Student: The target is the regulatory protein RecX from a Flavobacteriales bacterium: MGNLPDNKLLLTKASRFCAYRDRCHQEVRKKLLDLGASSDQSEEVLAELIGLGFVNEERFAQLYASGKFRQKRWGRNRIILELRKRGLTEYCIEQGLKEISNTDYLSTLEFLIAKKRKTLAPGKQAVIDQKTGNYCIQKGYEPDLVWQLVKKVDKPSR

The starting design is a 63-residue minibinder: EEEEEEEEIEDWSEEEKEMYQLYKQLDKKLKKKGYSDFEVIKILLYLRNKGPSPNSLKKILEQ

Co-folded model of the target and the binder:
């Protein structure tokens, strides 16, 4: 029988962890295990944090999606992948994505296309378009949307 | 004395990193002033939900 930490101490430390920054369930579980909690203790303390409103995965998804889009200019596919890796439900992910307006999303993608083109060496337009589109896809923007906008922004008048 | 390991923050913006450190500093300051754990946590959560700027939080720390 090991000396497991007291649940009251675990709750206090995990509450502070949540107070410094919004957290998902996976992060809180890892913190509790790192503090020496058993698996059963981590689930008990996590449930209590949820009941107190200190942890909320829908709120987490909303802040995560909005933050990554605004600050890193990530597209939806990358945001979805990262939230899935953190174990969020599809419902929470959908609520998170709703925080990104379609207007802002399209404007940001157009900006990224224009900006990326300016950083590429001169050469054949088809190569520049391919590199630009791949860059945007790597940031998580949907391929069909990316190729539509690459063609639109680079539409020659002739 | 509580020791808290530095969290891995590779994906955070510069503002997010700054706010995190300011909340940790405020935690320590309130604890040294004798606030209970419950009081500190409530204050931090209240402030976080209000969404203060780094400058606003720095002013609070200077009290």
């Amino acid at each position: 029988m090991g000396n497991l930490p007291d649940n009251k101490l675990l709750l206090t430390k995990a509450s502070r962890f949540c107070a410094y920054r919004d957290r998902c369930h996976q992060e809180v579980r890892k913190k509790l295990l790192d503090l020496g909690a058993s698996s059963d203790q981590s689930e008990e303390v996590l449930a209590e944090l949820i009941g107190l409103g200190f942890v909320n995965e829908e709120r987490f998804a909303q802040l995560y999606a909005s933050g990554k889009f605004r600050q890193k200019r990530w597209g939806r596919n990358r945001i979805i992948l990262e939230l899935r890796k953190r174990g969020l439900t599809e419902y929470c992910i959908e609520q998170g994505l709703k925080e990104i307006s379609n207007t802002d999303y399209l404007s940001t993608l157009e900006f990224l296309i224009a900006k990326k083109r300016k950083t590429l060496a001169p050469g054949k337009q088809a190569v520049i378009d391919q590199k630009t589109g791949n860059y945007c896809i790597q940031k998580g923007y949907e391929p069909d949307l990316v190729w539509q906008l690459v063609k639109k922004v680079d539409k020659p008048s002739r | 004395e509580e020791e808290e390991e530095e969290e891995e923050i590779e994906d955070w913006s510069e503002e997010e990193k700054e706010m995190y450190q300011l909340y940790k500093q405020l935690d320590k300051k309130l604890k040294k002033k004798g606030y209970s754990d419950f009081e500190v946590i409530k204050i931090l959560l209240y402030l976080r939900n209000k969404g203060p700027s780094p400058n606003s939080l720095k002013k609070i720390l200077e009290q």

What is the site like?

Tutor: Target helices present Ala19, Tyr20 and the basic Arg16 and Lys68, while loops supply Arg21, Asp22 and Phe54. The binder faces them mainly with helices 2 and 3. All structures and binding outcomes here are computed, not measured.

Student: Take p.Glu4Ala/p.Arg48Tyr. Binder Glu4 hydrogen-bonds to target Tyr20, while Arg48 bonds to the target's Cys18 backbone and pairs with its Asp22. True or false: predicted binding changes very little.

Tutor: False; it deteriorates sharply. No reliable pose emerges. Tyrosine cannot replace arginine's salt bridge, though either swap could be responsible.

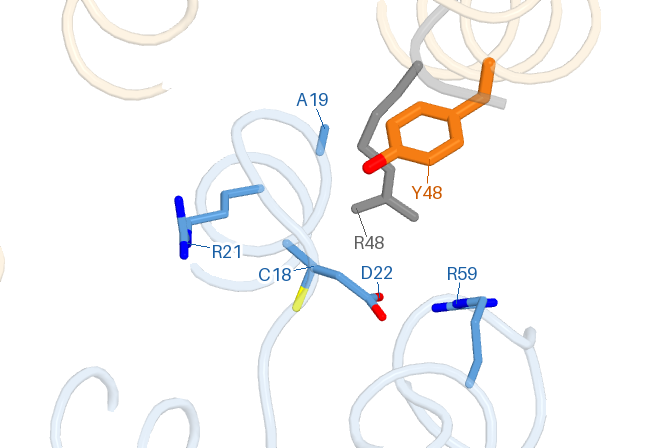
Position 48 in p.Arg48Tyr, overlaid on the earlier pose near target Cys18 and Asp22, with the old side chain gray, the new orange and target residues blue. Only one of the repeated predictions is pictured each time, with dashes for its possible hydrogen bonds; the description keeps to bonds found in a majority of the models.

Student: In p.Glu2Asp/p.Leu45Phe, helix 1's Glu2 pairs with target Lys13, and helix 3's Leu45 touches target Ala19 and Phe54. How would you characterise the outcome?

Tutor: Improved predicted binding, making this the best design so far. Asp2 loses the salt bridge, while Phe45 also reaches target Cys18. The larger ring plausibly fills this nonpolar patch better.

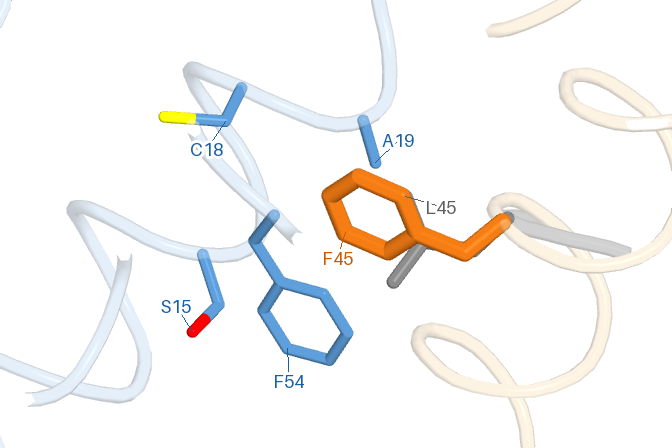
The p.Leu45Phe swap beside target Cys18, Ala19 and Phe54.

Student: Now p.Glu4Lys/p.Val40Ala/p.Asn49Gln. Val40 grazes target Arg16; the others currently make no lasting contact. Briefly, how does binding change?

Tutor: The swaps boost it in the prediction, and all are kept. Lys4 pairs with target Asp34, Ala40 and Gln49 make no stable contact, and binder Phe38 now meets target Phe54. Either new contact might help.

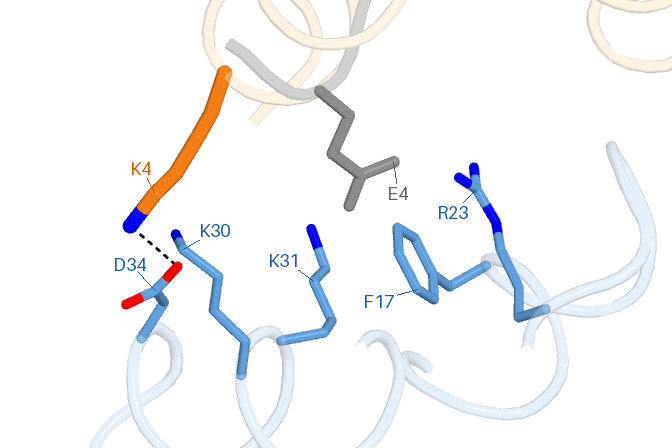
The p.Glu4Lys swap near target Lys30, Lys31 and Asp34.

Student: Which way does binding move with p.Glu15Asp/p.Phe38Tyr/p.Phe45Glu? Glu15 pairs with target Arg70, and both phenylalanines touch target Phe54.

Tutor: Downward, as modelled. Asp15 trades its salt bridge for contact with target Gln71, Tyr38 disengages, and Glu45 retains only Phe54. A charge probably suits that nonpolar patch poorly.

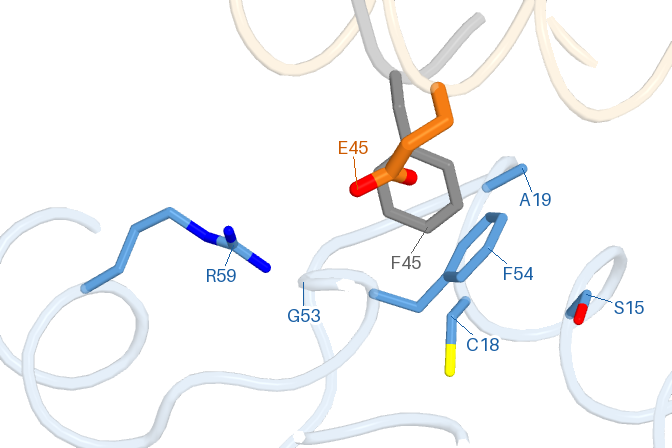
The p.Phe45Glu swap near target Cys18, Ala19 and Phe54.

Student: With p.Lys4His/p.Glu8Asn, the old residues pair with target Asp34 and Arg23, respectively. Is it true that predicted binding hardly changes?

Tutor: True, so the best design so far stays. Both salt bridges vanish, suggesting these helix 1 pairs add little.

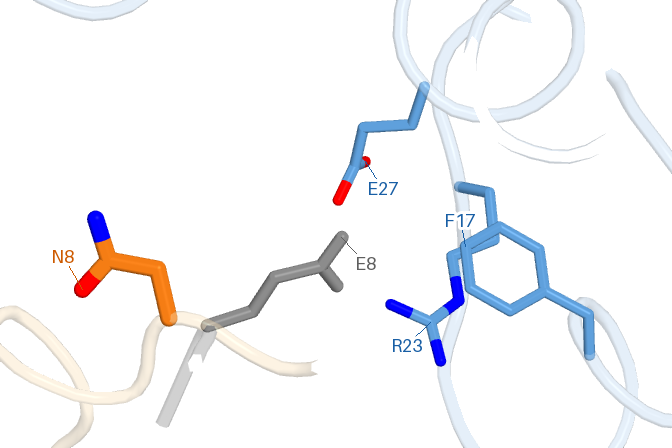
The p.Glu8Asn swap near target Arg23 and Glu27.

Student: Consider p.Asp11Gly/p.Lys42Met/p.Phe45His. Asp11 makes a backbone hydrogen bond with target Lys68, Lys42 brushes target Phe54, and Phe45 covers the nonpolar patch. What is the outcome?

Tutor: Impaired predicted binding. Gly11 keeps the bond and Met42 rests on Phe54, but His45 loses target Cys18 and Ala19. Again, a more polar residue at 45 is a plausible cause.

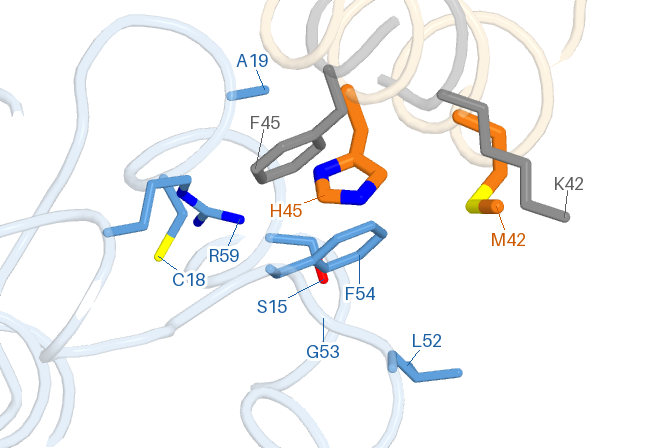
The p.Phe45His/p.Lys42Met swaps around target Ala19 and Phe54.

Student: What does p.Asp11Tyr/p.Asp27Leu do? Loop residue Asp11 bonds to target Lys68; helix 2's Asp27 pairs with target Arg16 and hydrogen-bonds to target Tyr20.

Tutor: It severely erodes predicted binding. The binder shifts, Tyr11 loses contact, and Leu27 merely leans on Arg16. Losing a carboxylate that serves both partners is probably costly, though Tyr11 may contribute.

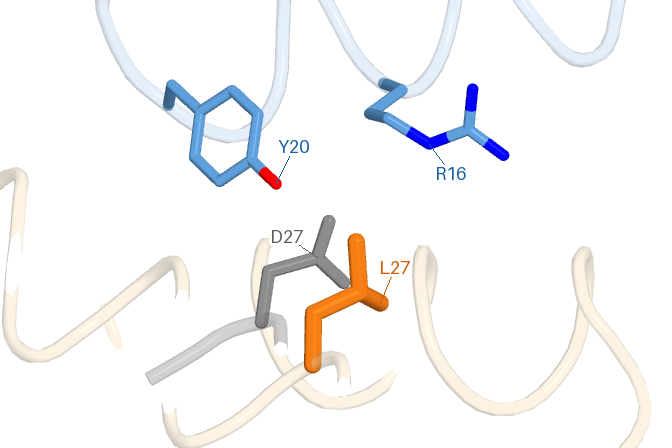
The p.Asp27Leu swap facing target Arg16 and Tyr20.

Student: Where does binding go with p.Glu8Asp/p.Lys24Arg? Glu8 pairs with target Arg23 but lies near target Glu27; Lys24 rests on target Tyr20.

Tutor: Nowhere; the prediction stays flat, and neither swap is kept. Asp8 loses both attraction and repulsion, which may cancel. Arg24 lies against the ring as lysine does.

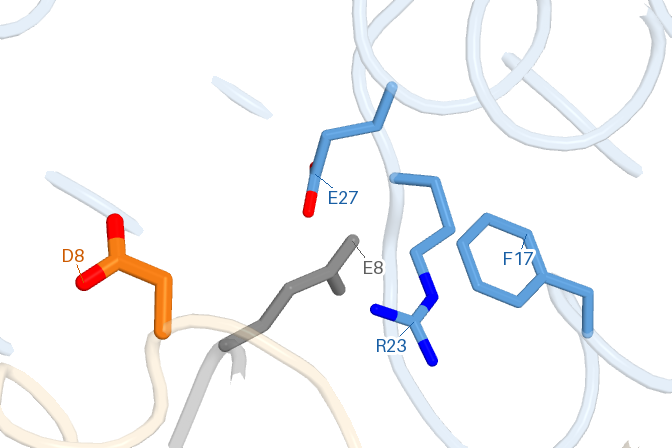
The p.Glu8Asp swap near target Arg23 and Glu27.

Student: In p.Glu16Tyr/p.Tyr20Lys, Glu16 pairs with target Arg21 and Lys68, and the binder's Tyr20 touches the target's Tyr20. True or false: predicted binding is nearly unaffected.

Tutor: False; it deteriorates greatly. The pose moves, Tyr16 hydrogen-bonds to Arg21 without charge pairing, and Lys20 only skims the target's ring. Either loss could matter.

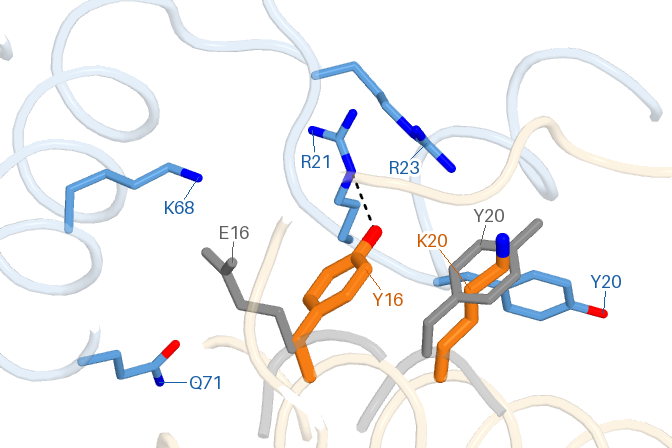
The p.Glu16Tyr/p.Tyr20Lys swaps near target Tyr20, Arg21 and Lys68.

Student: Characterise p.Glu15Gln/p.Ile41Val/p.Arg48Tyr. Glu15 pairs with target Arg70, Ile41 sits against target Ser15, Arg16 and Phe54, and Arg48 binds target Asp22 and nearby backbone.

Tutor: Heavily impaired predicted binding, with no dependable pose. Tyr48 recurs, which casts suspicion on it, but the shorter Val41 and uncharged Gln15 may share the blame.

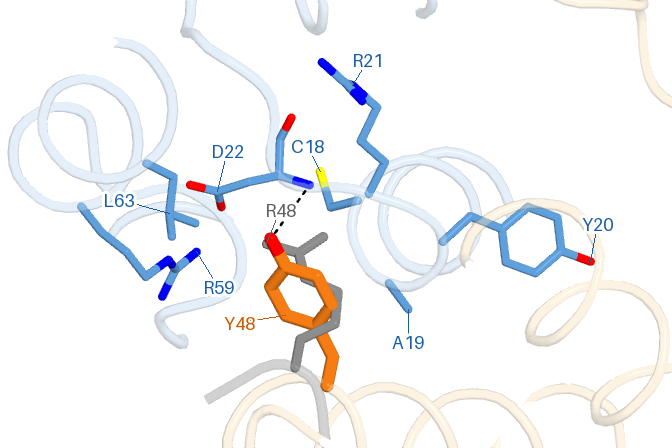
The p.Arg48Tyr swap near target Cys18, Ala19 and Asp22.

Student: How does p.Glu16Asp/p.Lys31Glu affect binding? Glu16 bridges target Arg21 and Lys68, while Lys31 sits near the like-charged target Arg16.

Tutor: It leaves predicted binding as is, and is not carried forward. Asp16 keeps the Arg21 bridge, and Glu31 finds no partner. An acid reaching Arg21 alone may suffice.

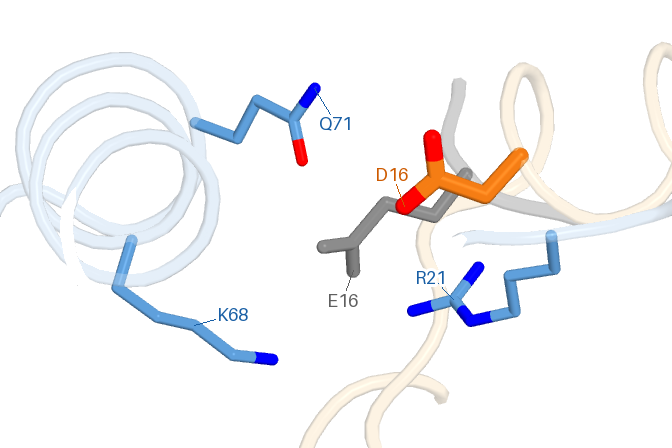
The p.Glu16Asp swap near target Arg21, Lys68 and Gln71.

Student: Which direction for p.Glu1Met/p.Ile41Gln? Glu1 pairs with target Lys13, and Ile41 nestles against target Ser15, Arg16 and Phe54.

Tutor: Steeply downward, by prediction. Met1 loses the pair, Gln41 retains only Ser15, and binder Phe45 slips off target Cys18 and Ala19. A polar amide probably disturbs helix 3's hydrophobic packing.

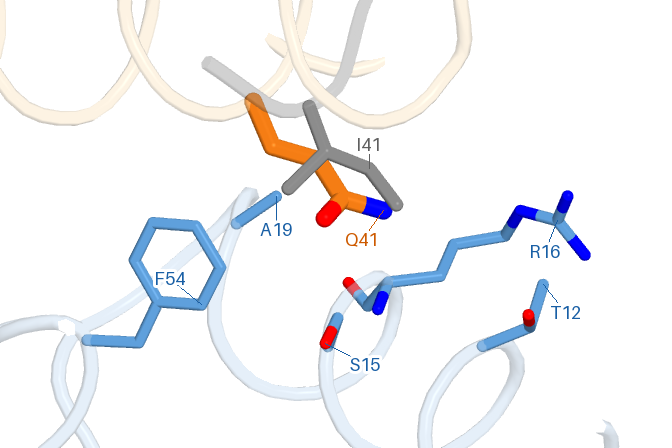
The p.Ile41Gln swap near target Ser15, Arg16 and Phe54.

Student: Take p.Tyr23Val/p.Leu44Tyr. Both old residues touch target Tyr20, and Leu44 also meets target Ala19. Is little change expected?

Tutor: No; predicted binding deteriorates badly. Neither replacement touches Tyr20, although Tyr44 hydrogen-bonds to Ala19's backbone. Valine may be too short at 23, or tyrosine too bulky at 44.

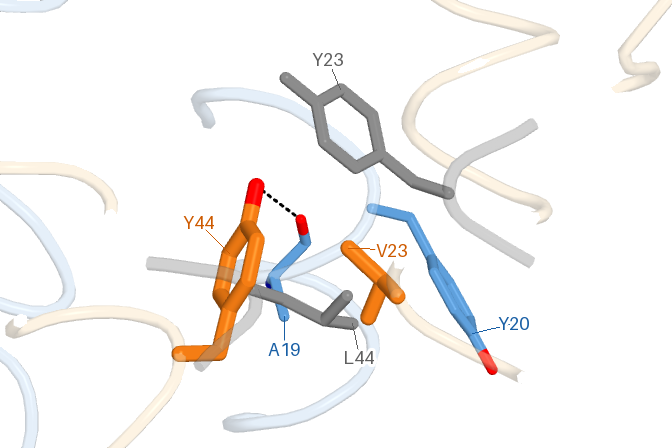
The p.Leu44Tyr/p.Tyr23Val swaps beside target Ala19 and Tyr20.

Student: And the outcome of p.Lys31Leu/p.Leu44Val? Lys31 lies near target Arg16, and Leu44 touches target Ala19 and Tyr20.

Tutor: Improved predicted binding, giving a new best design so far. Leu31 grazes Arg16, and Val44 keeps only Ala19. Binder Arg48 gains target Tyr20, while Phe45 exchanges target Cys18 for Arg59. Valine may let neighbours settle closer. Relieving repulsion could help too, though Glu31 also removes it without evident gain.

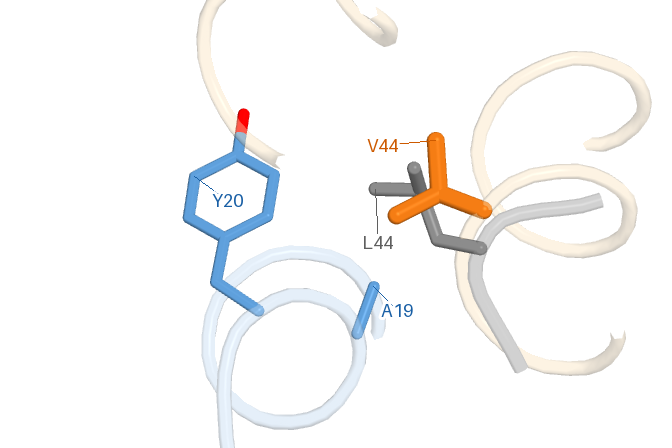
The p.Leu44Val swap beside target Ala19 and Tyr20.

Student: What does p.Tyr23Lys/p.Asp27Glu/p.Asp37Met do? Tyr23 and Asp27 touch target Tyr20, both aspartates pair with target Arg16, and Asp37 also meets target Thr12.

Tutor: It strongly erodes predicted binding. Lys23 bonds to the target's backbone and Glu27 keeps its polar contacts, but Met37 only brushes Thr12. The lost salt bridge or aromatic ring may explain it.

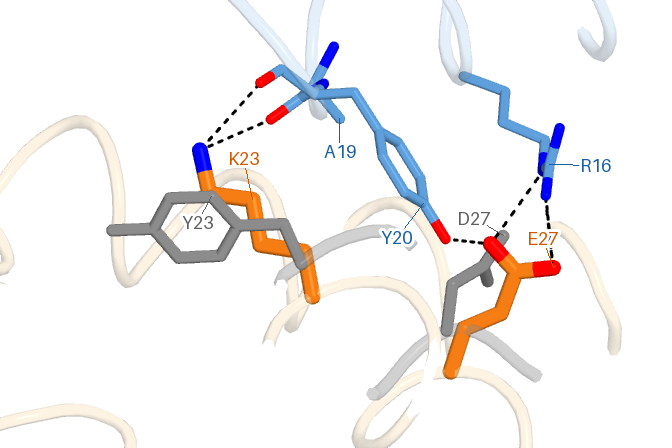
The p.Asp27Glu/p.Tyr23Lys swaps near target Arg16, Ala19 and Tyr20.

Student: Which way with p.Phe45Leu/p.Arg48Tyr? Phe45 touches target Ala19, Phe54 and Arg59; Arg48 pairs with target Asp22 and bonds to the Cys18 and Ala19 backbone.

Tutor: Far downward, as modelled. Leu45 loses Arg59. Tyr48 still packs and bonds to Asp22's backbone, but lacks the salt bridge and original hydrogen bonds. Every variant carrying Tyr48 fares poorly, though it never appears alone.

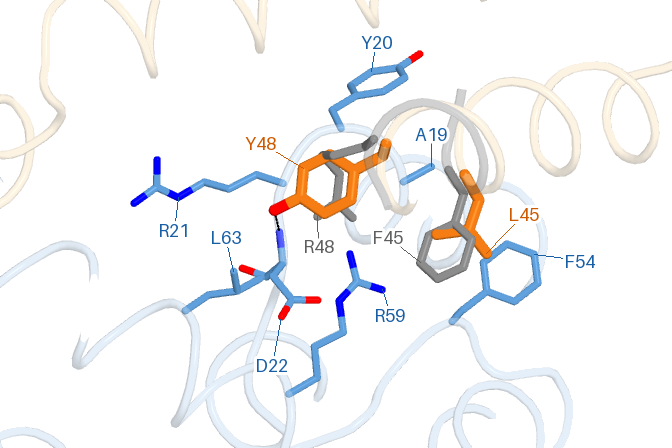
The p.Arg48Tyr/p.Phe45Leu swaps near target Ala19, Asp22, Phe54 and Arg59.

Student: Which design is best overall?

Tutor: The one combining p.Glu2Asp/p.Glu4Lys/p.Lys31Leu/p.Val40Ala/p.Leu44Val/p.Leu45Phe/p.Asn49Gln, which is predicted to bind far better than the start.

Its sequence is: EDEKEEEEIEDWSEEEKEMYQLYKQLDKKLLKKGYSDFEAIKIVFYLRQKGPSPNSLKKILEQ

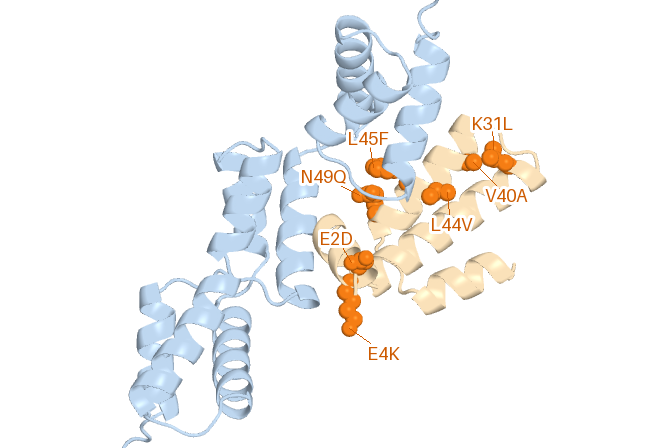
The final complex, with the target pale blue, the binder pale orange and side chains differing from the start as orange spheres.

Student: So what does this target want from a binder?

Tutor: Every step combines swaps, so individual roles are inferred. On helix 3, the predictions favor Arg48 against target Asp22 and the neighbouring backbone, and hydrophobic Ile41, compact Val44 and aromatic Phe45 across the surface around target Ala19 and Phe54. They favor acids at binder positions 27 and 37 for target Arg16, and at 16 for target Arg21, with binder Tyr20 and Tyr23 against the target's Tyr20.

Helix 1's salt bridges look dispensable. The predictions argue against tyrosine at 44 or 48, polar residues at 41 or 45, and removing those acids or the rings at 20 and 23.